Engineer: The target is an ACT domain-containing protein from Desulfarculaceae: MEKERVFVVVLGKDQKGIIAQVSGLLFKHGANIEDVQQKVMDGTFVMTMLVDISDSASGSAGLRDALEELAASMGLRVMLHNEAVIKAMHRI

The starting nanobody, numbered sequentially rather than by an antibody scheme, is: QVQLQESGGGLVQPGGSLRLSCAASGDVSSIFSIGWYRQSPGKQRELVATIYPSGRIGHVYSVKGRFTISRENAKNAWYLQMNSLKPEDTGVYYCHALTFSFEDSWGQGTQVTVSS

The predicted pose of the binder on its target:
Amino acid sequence: MEKERVFVVVLGKDQKGIIAQVSGLLFKHGANIEDVQQKVMDGTFVMTMLVDISDSASGSAGLRDALEELAASMGLRVMLHNEAVIKAMHRI
Amino acid sequence: QVQLQESGGGLVQPGGSLRLSCAASGDVSSIFSIGWYRQSPGKQRELVATIYPSGRIGHVYSVKGRFTISRENAKNAWYLQMNSLKPEDTGVYYCHALTFSFEDSWGQGTQVTVSS
Repeated sequence: MEKERVFVVVLGKDQKGIIAQVSGLLFKHGANIEDVQQKVMDGTFVMTMLVDISDSASGSAGLRDALEELAASMGLRVMLHNEAVIKAMHRI
Repeated sequence: QVQLQESGGGLVQPGGSLRLSCAASGDVSSIFSIGWYRQSPGKQRELVATIYPSGRIGHVYSVKGRFTISRENAKNAWYLQMNSLKPEDTGVYYCHALTFSFEDSWGQGTQVTVSS
């Protein structure tokens, strides 16, 4: 069975608790974080996560809704991209 | 802490409608999301619908657009309107709150029975 994975990209003003909040929400949605990369560039926080959502009852749409609501509460933006779509785009 | 109380369950004929209510008390400002779950006999509890502070309705479990979640801010109350009910919708329906600190609160459940 192929895994269903998504890239989660979080960006905005650097502040405490971003990783804790995002990872906590992912956990509550049954998602498994497989990789995390983050940078702070001139006060801007950028984080990319590779997340396995195969076992998430919420699916990618439910997870996107939850992450967007959380990010908005922190003044951040979040984007969620299907891994398979990203890999297909890289072949071009 | 957040406390939840469901109501509005009962016996209804196929094709009928019910409106479930969930009243919240305690630290209601800490609520990040309210969800409705259901559990049929012999099955796992499954998500039906979620609503967020902005009024955005999140992922809705496949009930083919028959169920609608809504909110009444003045009463700290949330509703699940269930239309075109089928026997397979029978089960115990639970209100669930997730706080911004990711604490769960569950109501005790309300029975919905769809039968001729």

Analyst: All structures and effects on binding here are computational predictions, not measurements.

Engineer: Would the binder bind better or worse with tryptophan in place of its Phe102?

Analyst: Better, the predictions say. In CDR3, Phe102 rests against the target's Gln21, Gly24, Leu25 and Lys28. Tryptophan keeps those contacts, reaches Leu70 and hydrogen-bonds to Gln21, so its larger ring and NH group probably suit this partly polar patch. The binder's His59 also gains a hydrogen bond to the target's Asp65. This candidate becomes the reference.

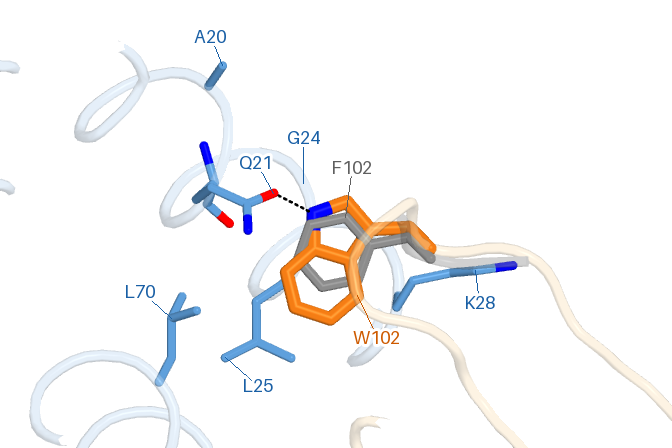
Tryptophan in place of Phe102 near the target's Gln21, Leu25 and Leu70, with the old side chain gray, the new orange and target residues blue. In every panel, a dashed line is a polar contact in that particular model; the discussion ignores those that don't recur across predictions.

Engineer: Is a candidate with phenylalanine in place of Tyr52 and lysine in place of Arg56 predicted to bind more strongly?

Analyst: No, far more weakly, with no reliable pose. In CDR2, Tyr52 lies against the target's Asp65, Ala66 and Glu69, while Arg56 forms salt bridges with Asp65 and Glu68. Losing either the hydroxyl or arginine's broad charged group could be responsible.

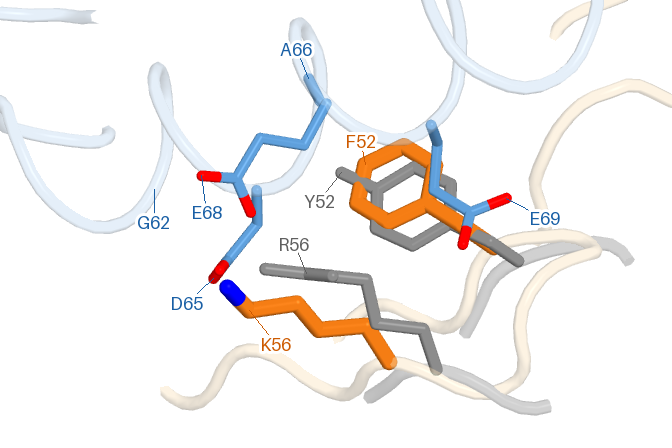
Phenylalanine at 52 and lysine at 56, overlaid on the earlier pose near the target's Asp65, Glu68 and Glu69.

Engineer: What is your verdict on tyrosine in place of Phe32 with phenylalanine in place of Pro53?

Analyst: Favourable; predicted binding goes up. In CDR1, Tyr32 retains the ring's packing on the target's Leu25, Glu69 and Leu70, and hydrogen-bonds to the Ala66 backbone. In CDR2, proline only grazes the target's Glu69, whereas Phe53 lies against both Glu69 and Ser73. Either could help, and both enter the reference.

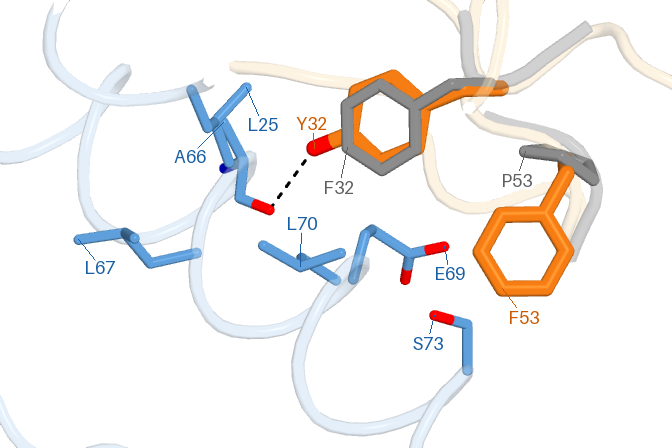
Tyrosine at 32 and phenylalanine at 53, near the target's Leu25, Ala66, Glu69 and Ser73.

Engineer: Would leucine in place of Phe100 and glutamate in place of Trp102 bind less well than the reference?

Analyst: Yes, much less well in the model, which cannot place the binder confidently. In CDR3, Phe100 touches the target's Ser73 and its backbone hydrogen-bonds to Gln21. Trp102 covers the patch around the target's Leu25 and Leu70, where a charged glutamate seems a poor substitute, though leucine may contribute too.

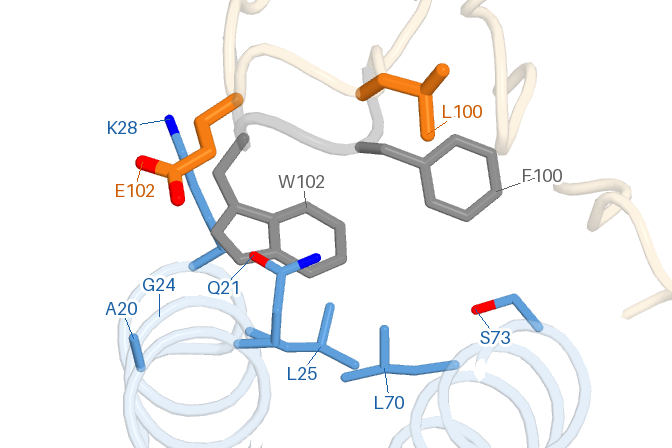
Leucine at 100 and glutamate at 102, overlaid on the earlier pose near the target's Gln21, Leu25 and Ser73.

Engineer: Better or worse with arginine in place of Tyr32 and tryptophan in place of Tyr52?

Analyst: Far worse, as predicted, and without a dependable pose. Both tyrosines meet the target's helix at Ala66 and Glu69. Arginine would bring charge near the target's leucines and tryptophan might crowd the helix, but their effects cannot be separated.

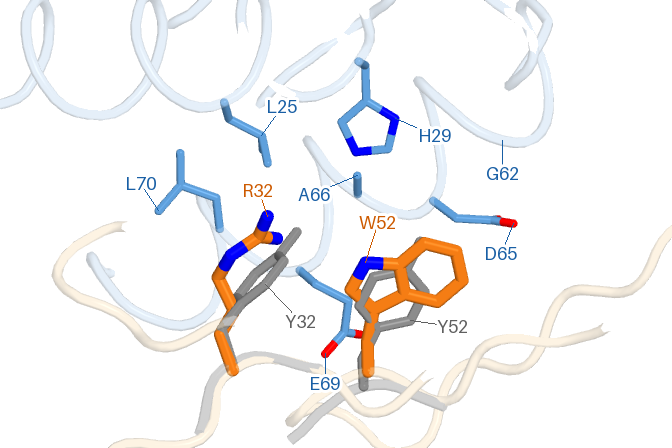
Arginine at 32 and tryptophan at 52, overlaid on the earlier pose near the target's Leu25, Ala66 and Glu69.

Engineer: Is lysine in place of Gly58 predicted to strengthen binding?

Analyst: No, it appears to weaken it greatly. This CDR2 glycine hardly reaches the target's Asp65, and lysine forms a salt bridge there. The binder's Arg56 also gains one with Glu69, but stops packing on Glu68, and the binder's His59 loses its backbone hydrogen bond to Asp65. Perhaps the new side chain disturbs its neighbours more than the charge pairs repay.

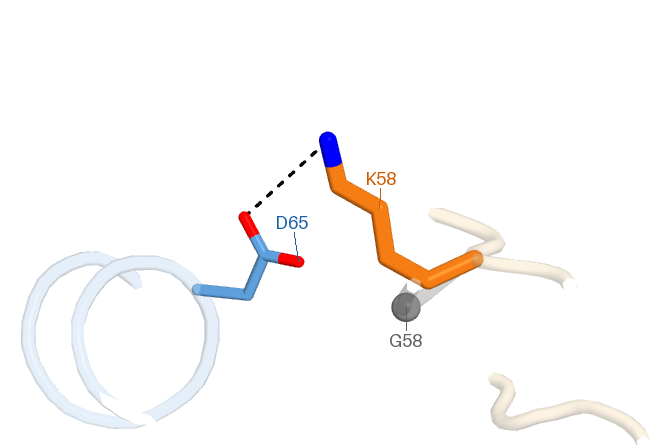
Lysine in place of Gly58, beside the target's Asp65.

Engineer: How do you judge valine in place of Ser54?

Analyst: Very unfavourable; predicted binding falls sharply and the pose becomes uncertain. Ser54, in CDR2, hydrogen-bonds to the target's Glu69. Valine has no hydroxyl, so it would presumably leave a nonpolar group against that carboxylate.

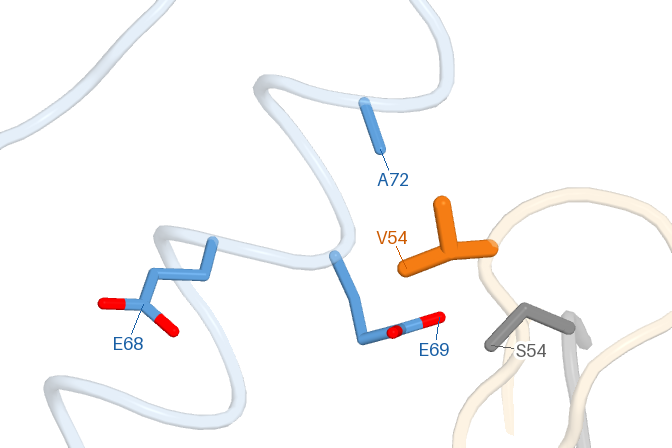
Valine in place of Ser54, overlaid on the earlier pose near the target's Glu68, Glu69 and Ala72.

Engineer: Would phenylalanine back in place of Trp102 bind less well than the reference?

Analyst: Yes, far less well by prediction, with no convincing pose. In the reference, Trp102 hydrogen-bonds to the target's Gln21 and reaches Leu70, and phenylalanine is smaller and lacks the ring NH. The starting binder does dock with phenylalanine here, so the cost may depend on the residues at 32 and 53.

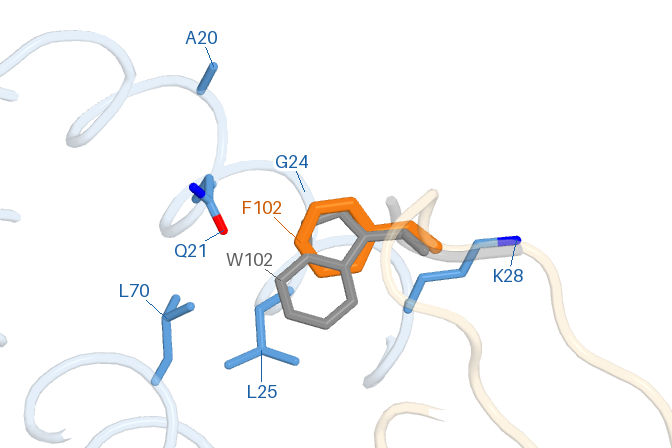
Phenylalanine in place of Trp102, near the target's Gln21, Leu25 and Leu70.

Engineer: Better or worse with aspartate in place of Phe53 and phenylalanine in place of Trp102?

Analyst: Much worse, in the model. The binder docks differently: Phe102 moves to the target's Val9, and Asp53 makes no lasting contact, where Phe53 meets the target's Glu69 and Ser73. Aspartate might be repelled by Glu69, but the substitution at 102 is very costly even alone.

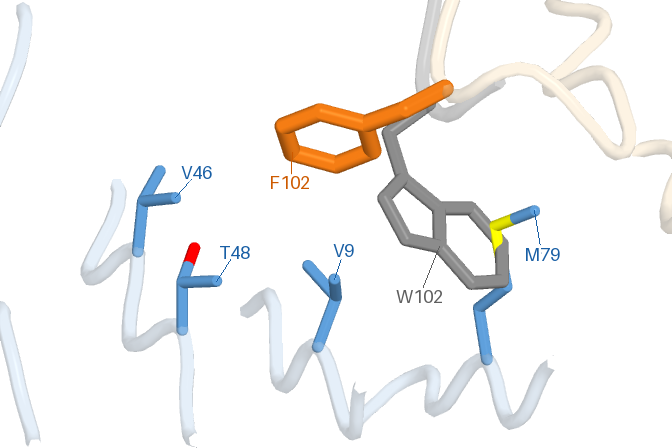
Phenylalanine in place of Trp102, with the old binder overlaid on the new pose near the target's Val9, Val46, Thr48 and Met79.

Engineer: Is a candidate with tyrosine in place of Arg56 and glutamine in place of Phe100 expected to bind more strongly?

Analyst: No, it appears far weaker, and no pose is trustworthy. Tyrosine cannot replace arginine's salt bridges to the target's Asp65 and Glu68, and glutamine removes the ring beside the target's Ser73. Either loss might account for it.

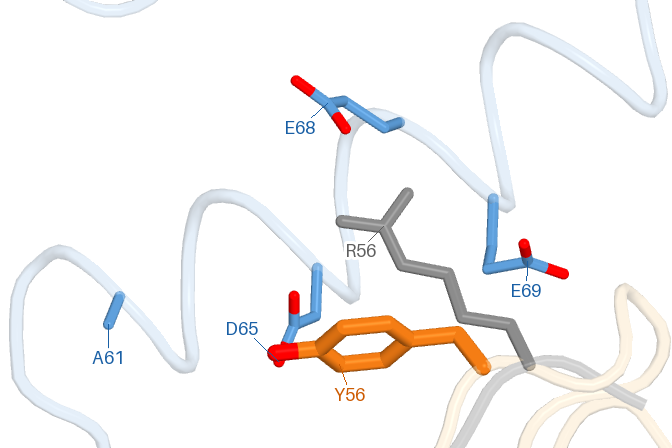
Tyrosine in place of Arg56, overlaid on the earlier pose near the target's Asp65, Glu68 and Glu69.

Engineer: What verdict would you give asparagine in place of Phe100 with phenylalanine in place of Trp102?

Analyst: Unfavourable; computed binding drops steeply, leaving the pose unresolved. Both reference residues hydrogen-bond to the target's Gln21, Phe100 through its backbone. Since phenylalanine at 102 already fares badly alone, this says little about asparagine.

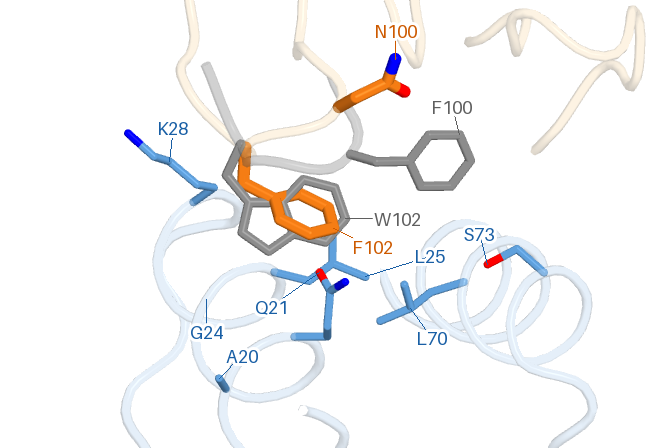
Asparagine at 100 and phenylalanine at 102, near the target's Gln21, Leu25 and Ser73.

Engineer: Would glutamine in place of Arg56 and phenylalanine in place of His59 bind less well than the reference?

Analyst: Yes, far less well, and the prediction offers no firm pose. Glutamine removes the positive charge facing the target's acids. His59, in CDR2, touches the target's Ala61 and hydrogen-bonds to Asp65 through both backbone and side chain, and phenylalanine's ring cannot make that side-chain bond. Both plausibly matter.

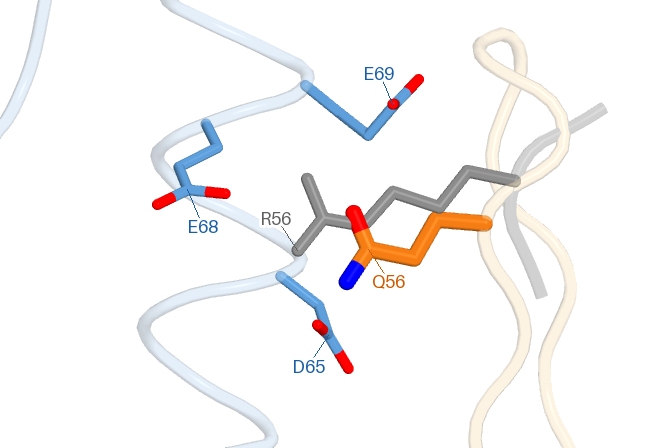
Glutamine in place of Arg56, overlaid on the earlier pose near the target's Asp65, Glu68 and Glu69.

Engineer: Better or worse with leucine in place of Ser54?

Analyst: Far worse, apparently; the model finds no credible placement. Like valine, leucine adds nonpolar bulk and cannot hydrogen-bond to the target's Glu69. Together they suggest this position needs a small polar side chain.

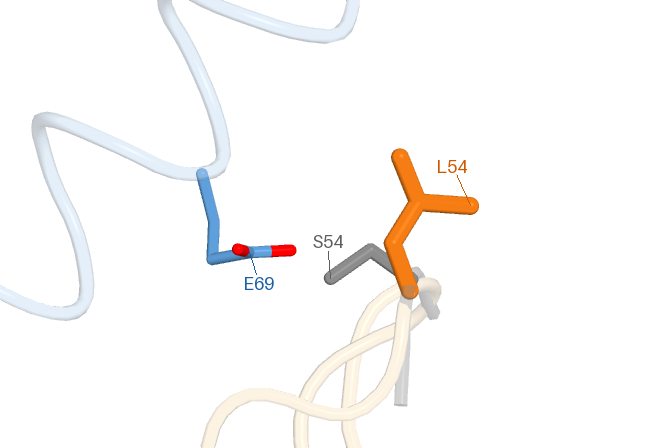
Leucine in place of Ser54, overlaid on the earlier pose beside the target's Glu69.

Engineer: Is tyrosine in place of Asp104 predicted to bind more strongly?

Analyst: No, much more weakly, without a reliable pose. Asp104, in CDR3, forms a salt bridge with the target's Lys28. A bulky neutral ring gives up that pairing, which probably helps hold the loop against the helix.

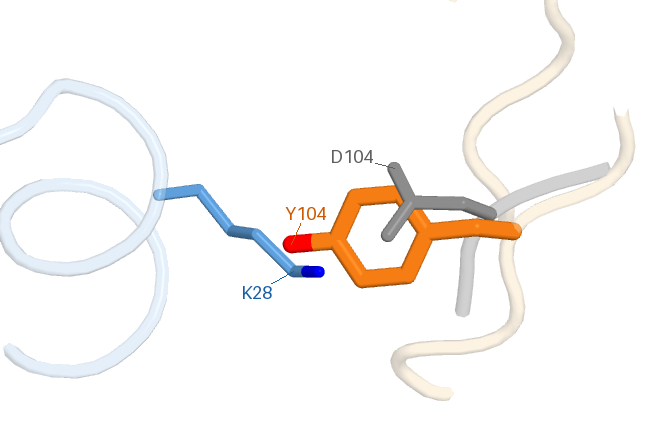
Tyrosine in place of Asp104, overlaid on the earlier pose beside the target's Lys28.

Engineer: What is your verdict on phenylalanine in place of Leu98?

Analyst: Strongly unfavourable; predicted binding goes down and the pose is in doubt. Leu98, in CDR3, only brushes the target's Lys28, so lost contact hardly explains it. The larger ring may disrupt the loop's own packing.

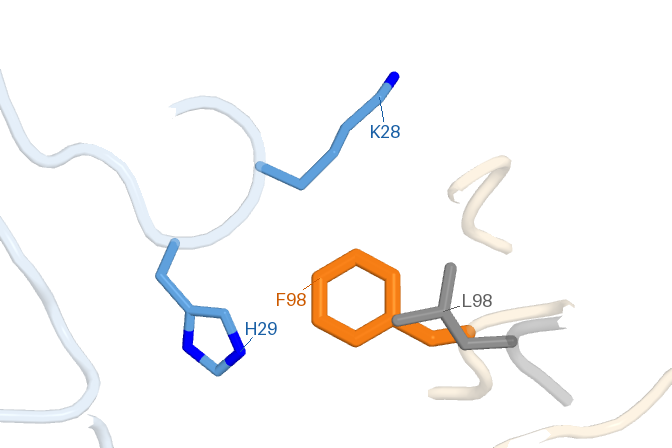
Phenylalanine in place of Leu98, near the target's Lys28 and His29.

Engineer: Would glutamate in place of Leu98 bind less well than the reference?

Analyst: Yes, it is predicted to bind far less well. Glutamate turns the light touch on the target's Lys28 into a salt bridge, but the binder's Tyr32 loses contact with the target's Leu25. With the phenylalanine result, this suggests leucine's size and nonpolar character support the surrounding residues.

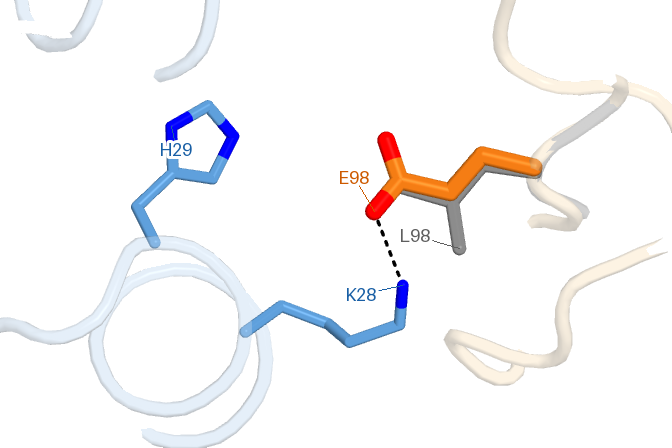
Glutamate in place of Leu98, near the target's Lys28 and His29.

Engineer: Better or worse with phenylalanine in place of Tyr32 and tyrosine in place of Phe53?

Analyst: Better, by prediction. Phe32 gives up the hydrogen bond to the target's Ala66 but packs against it, along with Leu25, Glu69 and Leu70. Tyr53 keeps the ring against the target's Glu69 and Ser73 and adds hydrogen bonds to their backbones, while the binder's Arg56 gains a salt bridge with Glu69. A hydroxyl may be more useful at 53 than at 32, though the two change together. Both enter the reference.

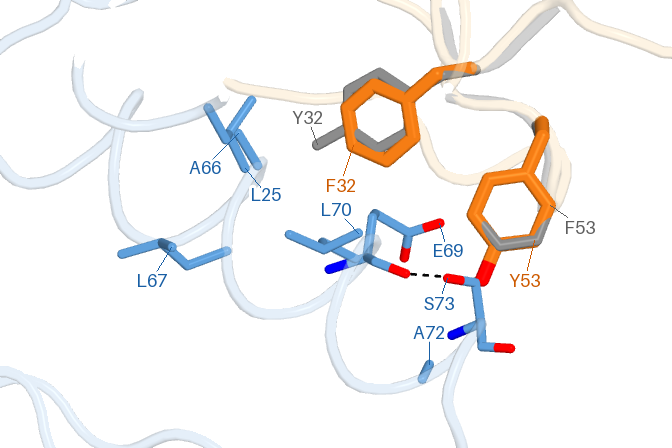
Phenylalanine at 32 and tyrosine at 53, near the target's Leu25, Ala66, Glu69 and Ser73.

Engineer: Which design is best overall?

Analyst: That last candidate, with a confidently modelled interface and far better predicted binding than the start. Its net substitutions are tyrosine in place of Pro53 and tryptophan in place of Phe102: QVQLQESGGGLVQPGGSLRLSCAASGDVSSIFSIGWYRQSPGKQRELVATIYYSGRIGHVYSVKGRFTISRENAKNAWYLQMNSLKPEDTGVYYCHALTFSWEDSWGQGTQVTVSS

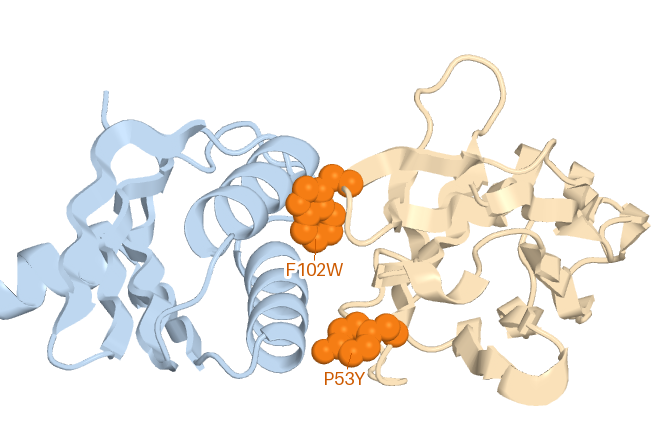
The final complex, target pale blue and binder pale orange, with the changed side chains, Tyr53 and Trp102, as orange spheres.

Engineer: What does this target want from a binder?

Analyst: The predictions favor aromatic rings across its helices, supported by polar partners. Binder position 102 prefers tryptophan, which covers the target's Leu25 and Leu70 while hydrogen-bonding to Gln21. Position 32 accepts phenylalanine or tyrosine against the same leucines, and 53 does well with tyrosine at the target's Glu69 and Ser73.

Facing the target's acidic Asp65, Glu68 and Glu69, they favor keeping the binder's Ser54 and Gly58. Its Tyr52, Arg56 and His59 there, and Phe100 in CDR3, also look worth keeping, although none is changed alone. Near the target's Lys28, they favor the binder's Asp104 and Leu98.

They argue against nonpolar bulk at 54, a smaller ring at 102 and losing the acid at 104. They also warn against adding charge just because a partner is nearby: lysine at 58 and glutamate at 98 each make a salt bridge, yet both are predicted to bind far worse.